The starting design was a helical minibinder of 79 residues that lay with its first two helices against a DUF2383 domain-containing protein from Dyella.

Starting design: MLKKLLNEAGDDFKEKLAENLEDYPDEEMKDTAKKYTDIFLEEVKPFFKSEEEYEKYKKRVEKRAKKVVKKVKKASKKQ

Target: MSRVPHYNALIRRGIDDRDLYRRALADVREPGLQALLAENLQTLDALIGDLQAQVHASGRTPARHGTLTGAIRSALAAMVTGLASNRDSAWVHYLARNECALLNSFEQQMAQASGESARVLRVQLSRLYGIHKDMHCLAGTNHG

Structure prediction before any mutation:
Amino acid sequence: MSRVPHYNALIRRGIDDRDLYRRALADVREPGLQALLAENLQTLDALIGDLQAQVHASGRTPARHGTLTGAIRSALAAMVTGLASNRDSAWVHYLARNECALLNSFEQQMAQASGESARVLRVQLSRLYGIHKDMHCLAGTNHG
Amino acid sequence: MLKKLLNEAGDDFKEKLAENLEDYPDEEMKDTAKKYTDIFLEEVKPFFKSEEEYEKYKKRVEKRAKKVVKKVKKASKKQ
């Protein structure tokens, strides 16, 4: 028997990633990186909003804030990146690593989902792969 | 500069702790706050050069976390 996806858990993890993107966007200097982060932030907003709409349509209350684990990571972000020799590069790597956890969460839920739920999660997972590909490419350009 | 970053981190953690504790039953709030405060403190510990400075920071963060629990519990009891 298939299990119902925990959409609110995914929403909260998505909010964690969005909060990090907001911090990074306020801190990075390179205009091209600023533009990319703003684009990915919009994609994350759409992903979160679409999942929230699914929860609302099911008669439940959508999650509105992130996780405690994400809160710790967010609180430390300025310290980790502020101590790095290249702040912009540090943010790219930090976001890429955090996105792996988010991707894993979606993949786990999708593996247990069926029917309409699997279709919904597949769309959002495709968006996340796009975001992750962008960060992976930027992290790779620092390899020289 | 590092003191400023550590103060900002502590303030951010406190705010997020308050938001998240609203989702926990009152009887779980104290243990949950302690668990995640301990995790946060372990993450910042390497940035301190002296044990004395870390212990001052730790006591302050722990005191704030206890105050957050009390504040959230009071808000949850309103009618």

The binder's Leu5, Leu6, Phe13, Tyr24, Tyr36, Ile39, Phe40 and Phe47 covered a hydrophobic strip running from target Leu68 to Leu83. Alongside, its Asp12, Lys16 and Asp23 formed salt bridges with target Arg23, Asp19 and Arg12, respectively. Binding was never measured; all structures and outcomes here were computed. Substituted residues always belong to the binder, and their contacts to the target.

## Variant 1

Leu5→Met, Leu17→Phe and Tyr36→Thr replaced residues that touched target Met79, grazed Leu68, and rested on Leu68 and Ile72, respectively. Predicted affinity decreased. Met5 added Gly82 and Leu83, Phe17 pressed against Leu68, and Thr36 kept both partners. Binder Glu19 lost a hydrogen bond while Asn20 gained others, so the contacts offered no clear explanation.

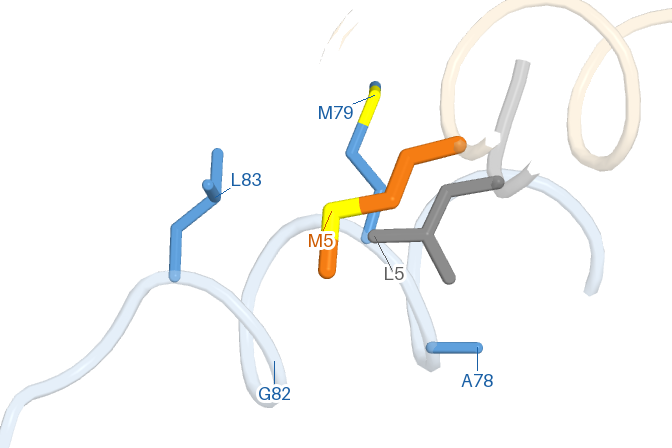
Leu5→Met by target Met79, Gly82 and Leu83, with the old side chain gray, the new orange and target residues blue. Only one of the repeated predictions is pictured each time, with dashes for its possible hydrogen bonds; some don't hold up in repeat predictions, and the text doesn't count them.

## Variant 2

Ala9→Leu altered a residue skimming target Ala75 and Met79, and Lys16→Met removed the bridge to Asp19. Engineered into the starting design, they greatly loosened predicted binding. No reliable pose emerged, perhaps because leucine crowded the target helix.

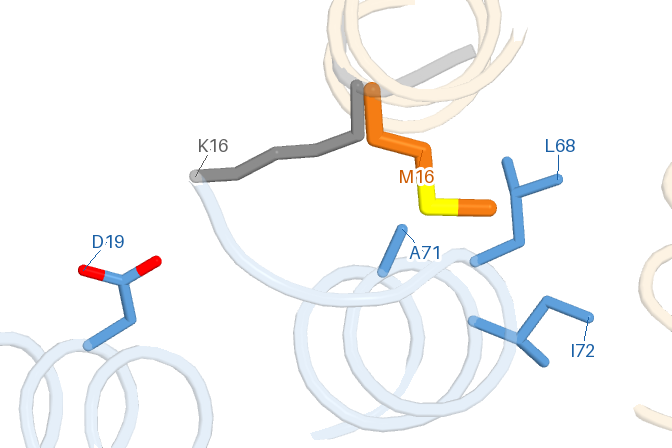
Lys16→Met overlaid on the earlier pose, near target Asp19 and Ala71.

## Variant 3

Asp12→Ile and Lys16→Gly removed the bridges to target Arg23 and Asp19, from residues that also touched Ala75 and Ala71. The prediction: a better binder, and both were carried forward. Ile12 lay against Arg23, Ser74 and Ala75, Gly16 only brushed the surface, and binder Phe40 reached Ala75. Nonpolar packing may have suited this alanine-rich face better than exposed ion pairs.

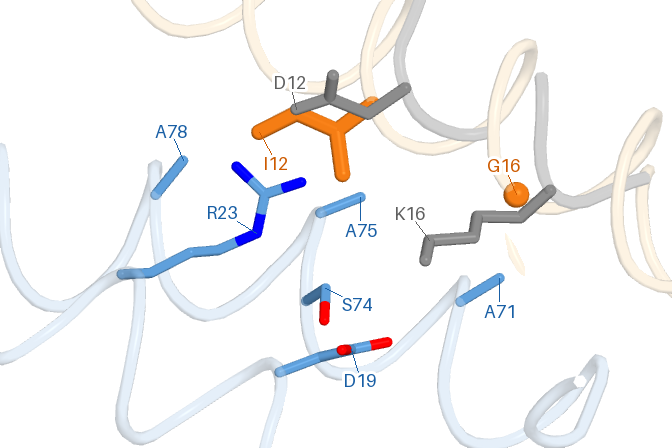
Asp12→Ile and Lys16→Gly by target Asp19, Arg23, Ala71 and Ala75.

## Variant 4

Ile12→Glu changed the residue on target Arg23, Ser74 and Ala75, and Phe47→Tyr the ring on Met79 and Leu83. Carrying both, the binder was predicted to be weaker than the best design so far. Glu12 bridged to Arg23 but lost Ser74, while Tyr47 kept its partners. Either added polar group may have sat poorly near hydrophobic surface.

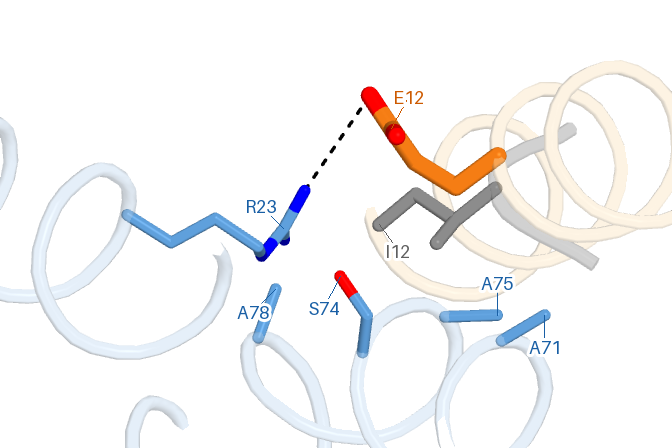
Ile12→Glu by target Arg23, Ser74 and Ala75.

## Variant 5

Tyr36→Leu and Phe47→Ile removed the rings on target Leu68 and Ile72 and on Met79 and Leu83. Predicted affinity fell sharply, leaving no dependable pose. The smaller side chains possibly covered too little of the strip.

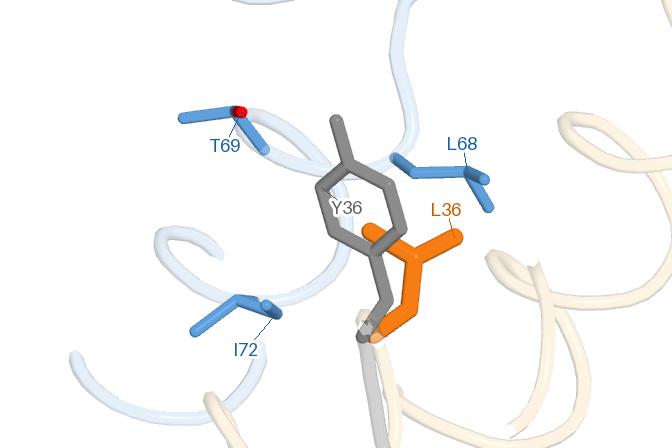
Tyr36→Leu overlaid on the earlier pose, near target Leu68 and Ile72.

## Variant 6

Glu8→Lys changed a residue grazing target Ala78, Phe13→Tyr one on Ile72, and Tyr54→Trp one without lasting target contact. Engineered into the best design so far, they tightened predicted binding and were kept. Lys8 settled on Ala78, Tyr13 added Ala71, and binder Asn20 gained Gly66. Broader packing may have helped, though Trp54, still off the interface, could have contributed through the fold.

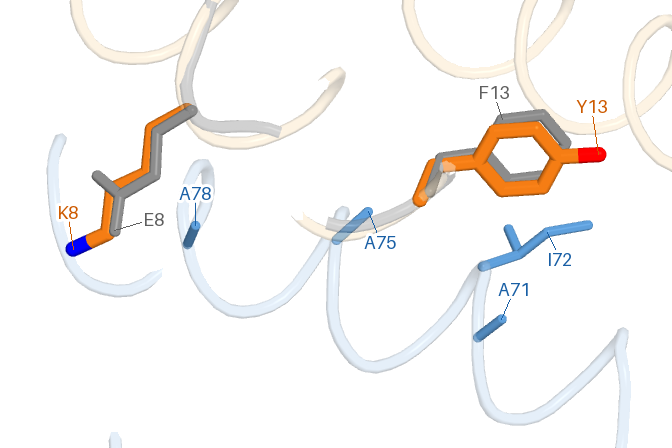
Phe13→Tyr and Glu8→Lys by target Ala71, Ile72 and Ala78.

## Variant 7

Glu55→Gln and Val68→Ile lay in the binder's third helix, neither in steady contact with the target. The prediction: essentially no change in binding, and neither was kept. Both stayed off the interface, which probably explained the tolerance.

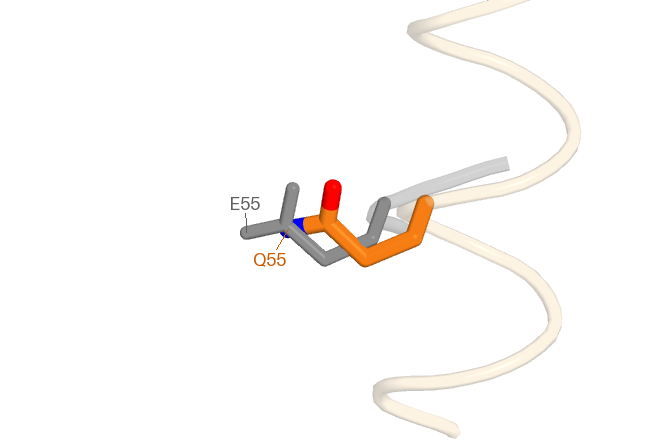
Glu55→Gln, with no target residue close enough to draw.

## Variant 8

Ala9→Leu enlarged the residue now nestled against target Ala75 and Met79, and Gly16→Lys restored the original side chain near Leu68 and Ala71. Carrying both, the binder was predicted to be far weaker. No credible pose was found. Since the starting design had accommodated Lys16, crowding by Leu9 was the likelier cause.

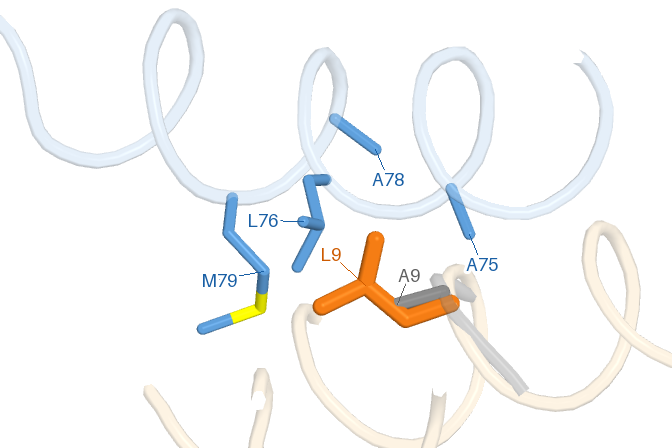
Ala9→Leu overlaid on the earlier pose, near target Ala75 and Met79.

## Variant 9

Glu19→Gln neutralized a residue touching target His65 and close to the like-charged Asp19; Lys14→Leu and Lys45→Arg involved no steady contacts. Predicted affinity was roughly maintained, and none was kept. Gln19 only brushed His65, so weaker packing may have offset any relief from repulsion.

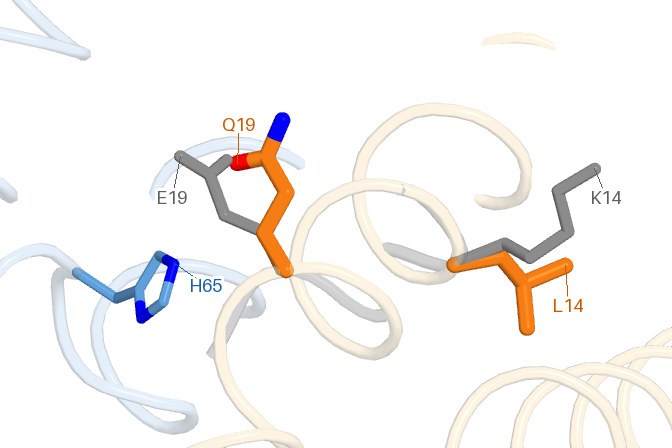
Glu19→Gln and Lys14→Leu, with target His65.

## Variant 10

Asp23→Arg reversed a charge paired with target Arg12 beside His65, and Phe47→Met replaced the ring on Met79 and Leu83. Engineered into the best design so far, they greatly loosened predicted binding. The pose became uncertain, plausibly because the new arginine repelled target Arg12.

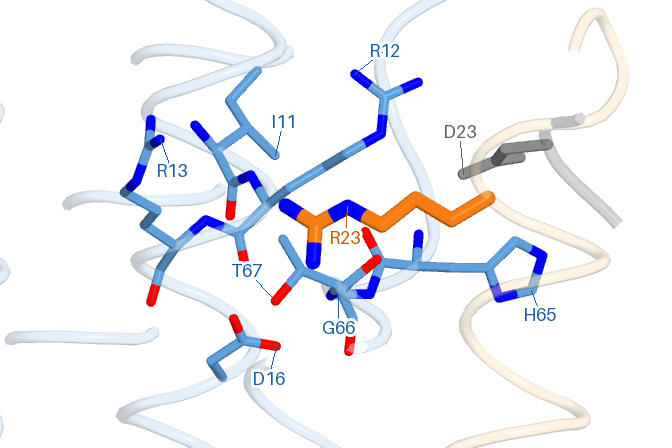
Asp23→Arg overlaid on the earlier pose, near target Arg12 and His65.

## Variant 11

Asp23→Leu removed the acid facing target Arg12, and Phe40→Val the ring on Ile72 and Ala75. The prediction: a much worse binder, with no trustworthy pose. The lost bridge, a gap in the central packing, or both could have been responsible.

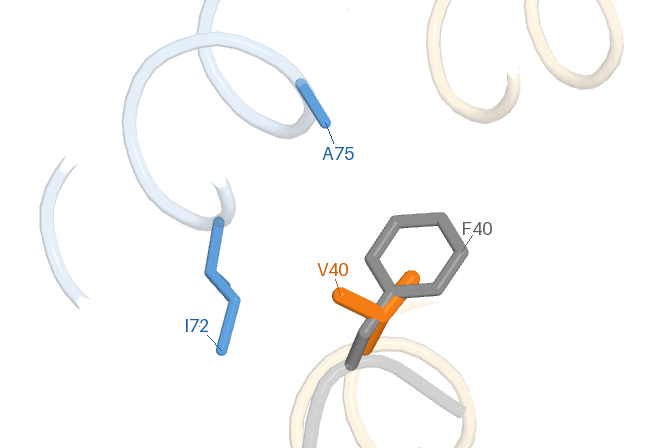
Phe40→Val overlaid on the earlier pose, near target Ile72 and Ala75.

## Variant 12

Tyr13→Phe trimmed the residue on target Ala71 and Ile72, Glu19→Gln neutralized the one on His65, and Met29→Ala involved no steady contact. Carrying these, the binder was predicted to be about as strong as the best design so far, which stayed in place. Phe13 kept only Ile72, Gln19 made a backbone hydrogen bond with His65, and binder Asn20 and Tyr24 lost some contacts. The hydroxyl at position 13 therefore seemed dispensable.

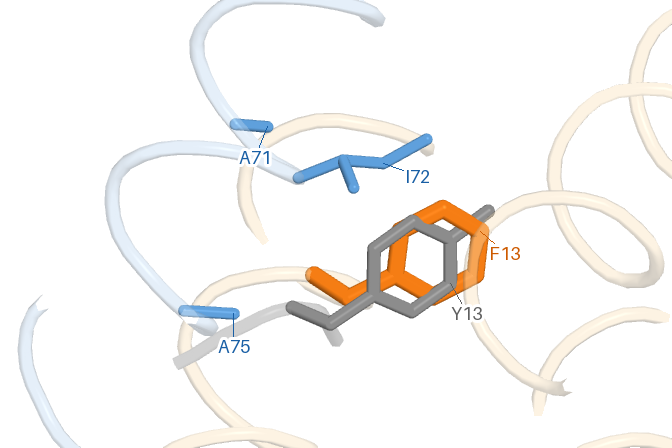
Tyr13→Phe by target Ala71 and Ile72.

## Variant 13

Asp23→Asn neutralized the partner of target Arg12, Thr32→Trp enlarged a residue grazing Leu68, and Tyr36→Val shrank one on Leu68 and Ile72. Predicted affinity dropped steeply, and no pose was convincing. Since the similarly small Thr36 had stayed docked, the lost charge or the bulky tryptophan may have mattered more.

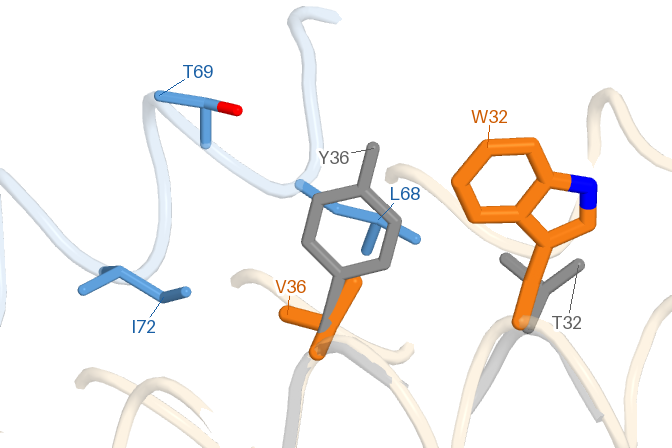
Tyr36→Val and Thr32→Trp overlaid on the earlier pose, near target Leu68 and Ile72.

## Variant 14

Leu6→Phe, Ala9→Gly and Phe40→Leu changed residues that together covered target Ile72, Ala75 and Met79. Engineered into the best design so far, they greatly loosened predicted binding. The binder docked differently, with Leu40 on target Tyr94 and neither Phe6 nor Gly9 in steady contact. The reshaped face apparently no longer matched the strip.

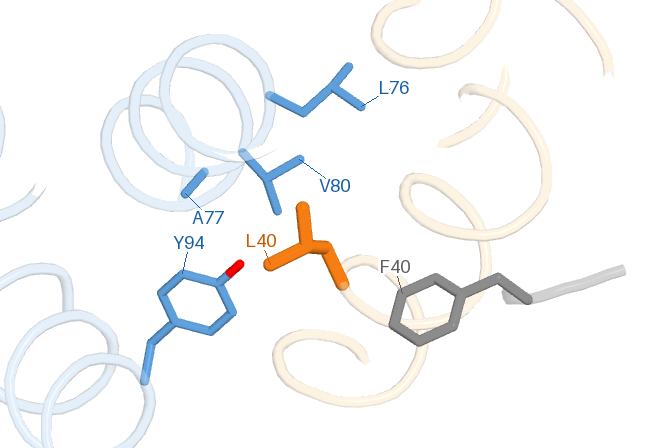
Phe40→Leu with the old binder overlaid on the new pose, near target Val80 and Tyr94.

## Variant 15

Lys8→Phe replaced the residue on target Ala78, and Leu17→Asp one skimming Leu68 and Ala71. The prediction: a much worse binder, lacking a reliable pose. Those light contacts explained little, but a charge at position 17 might have disturbed nonpolar packing or the binder's own helix.

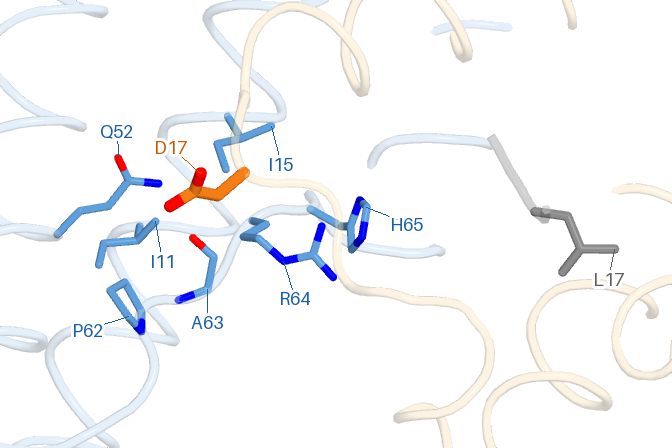
Leu17→Asp overlaid on the earlier pose, with target Ile11, Ile15 and His65.

## Variant 16

Gly16→Glu added an acid near target Leu68 and Ala71, and Phe40→Thr removed the ring on Ile72 and Ala75. Carrying both, the binder was predicted to be far weaker, with its placement unresolved. Threonine probably left a gap, and glutamate may have repelled target Asp19.

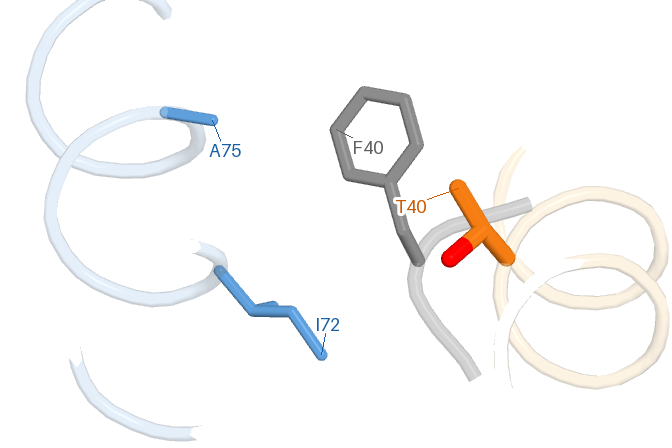
Phe40→Thr overlaid on the earlier pose, near target Ile72 and Ala75.

## Variant 17

Leu6→Asp, Ala9→Ile and Phe47→Tyr altered residues that all touched target Met79. Predicted affinity decreased sharply, and no credible pose remained. Tyr47 had stayed docked before, pointing to charge at position 6 or bulk at position 9.

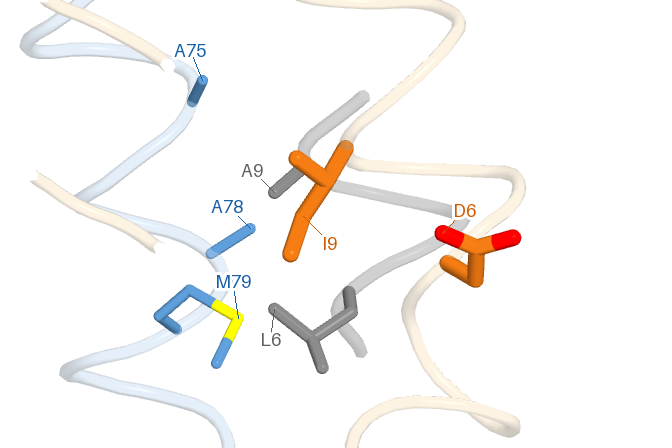
Ala9→Ile and Leu6→Asp overlaid on the earlier pose, near target Ala75 and Met79.

## What the predictions favored

Variant 6 was the best overall, combining Glu8→Lys, Asp12→Ile, Phe13→Tyr, Lys16→Gly and Tyr54→Trp. It had a confidently modelled interface and was predicted to bind far better than the start.

Final design: MLKKLLNKAGDIYKEGLAENLEDYPDEEMKDTAKKYTDIFLEEVKPFFKSEEEWEKYKKRVEKRAKKVVKKVKKASKKQ

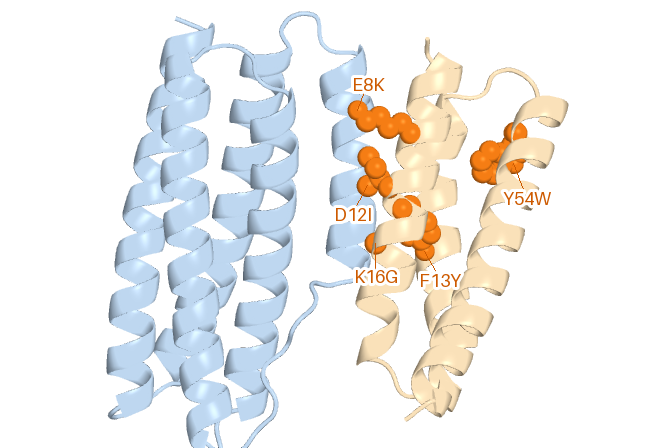
The final complex, with the target pale blue, the binder pale orange and side chains differing from the start as orange spheres.

Substitutions always came in groups, so individual preferences remained inferences. The predictions favored close hydrophobic cover of the target's Leu68–Leu83 strip: leucine at binder position 6, alanine at 9, and aromatic rings at 13, 36, 40 and 47. Isoleucine at 12 with glycine at 16 did better than the original salt bridges, whereas the acid at 23, facing target Arg12, appeared worth keeping. The changes to avoid were added bulk or glycine at 9, smaller side chains at 36, 40 or 47, loss of the charge at 23, and new acids along the hydrophobic face.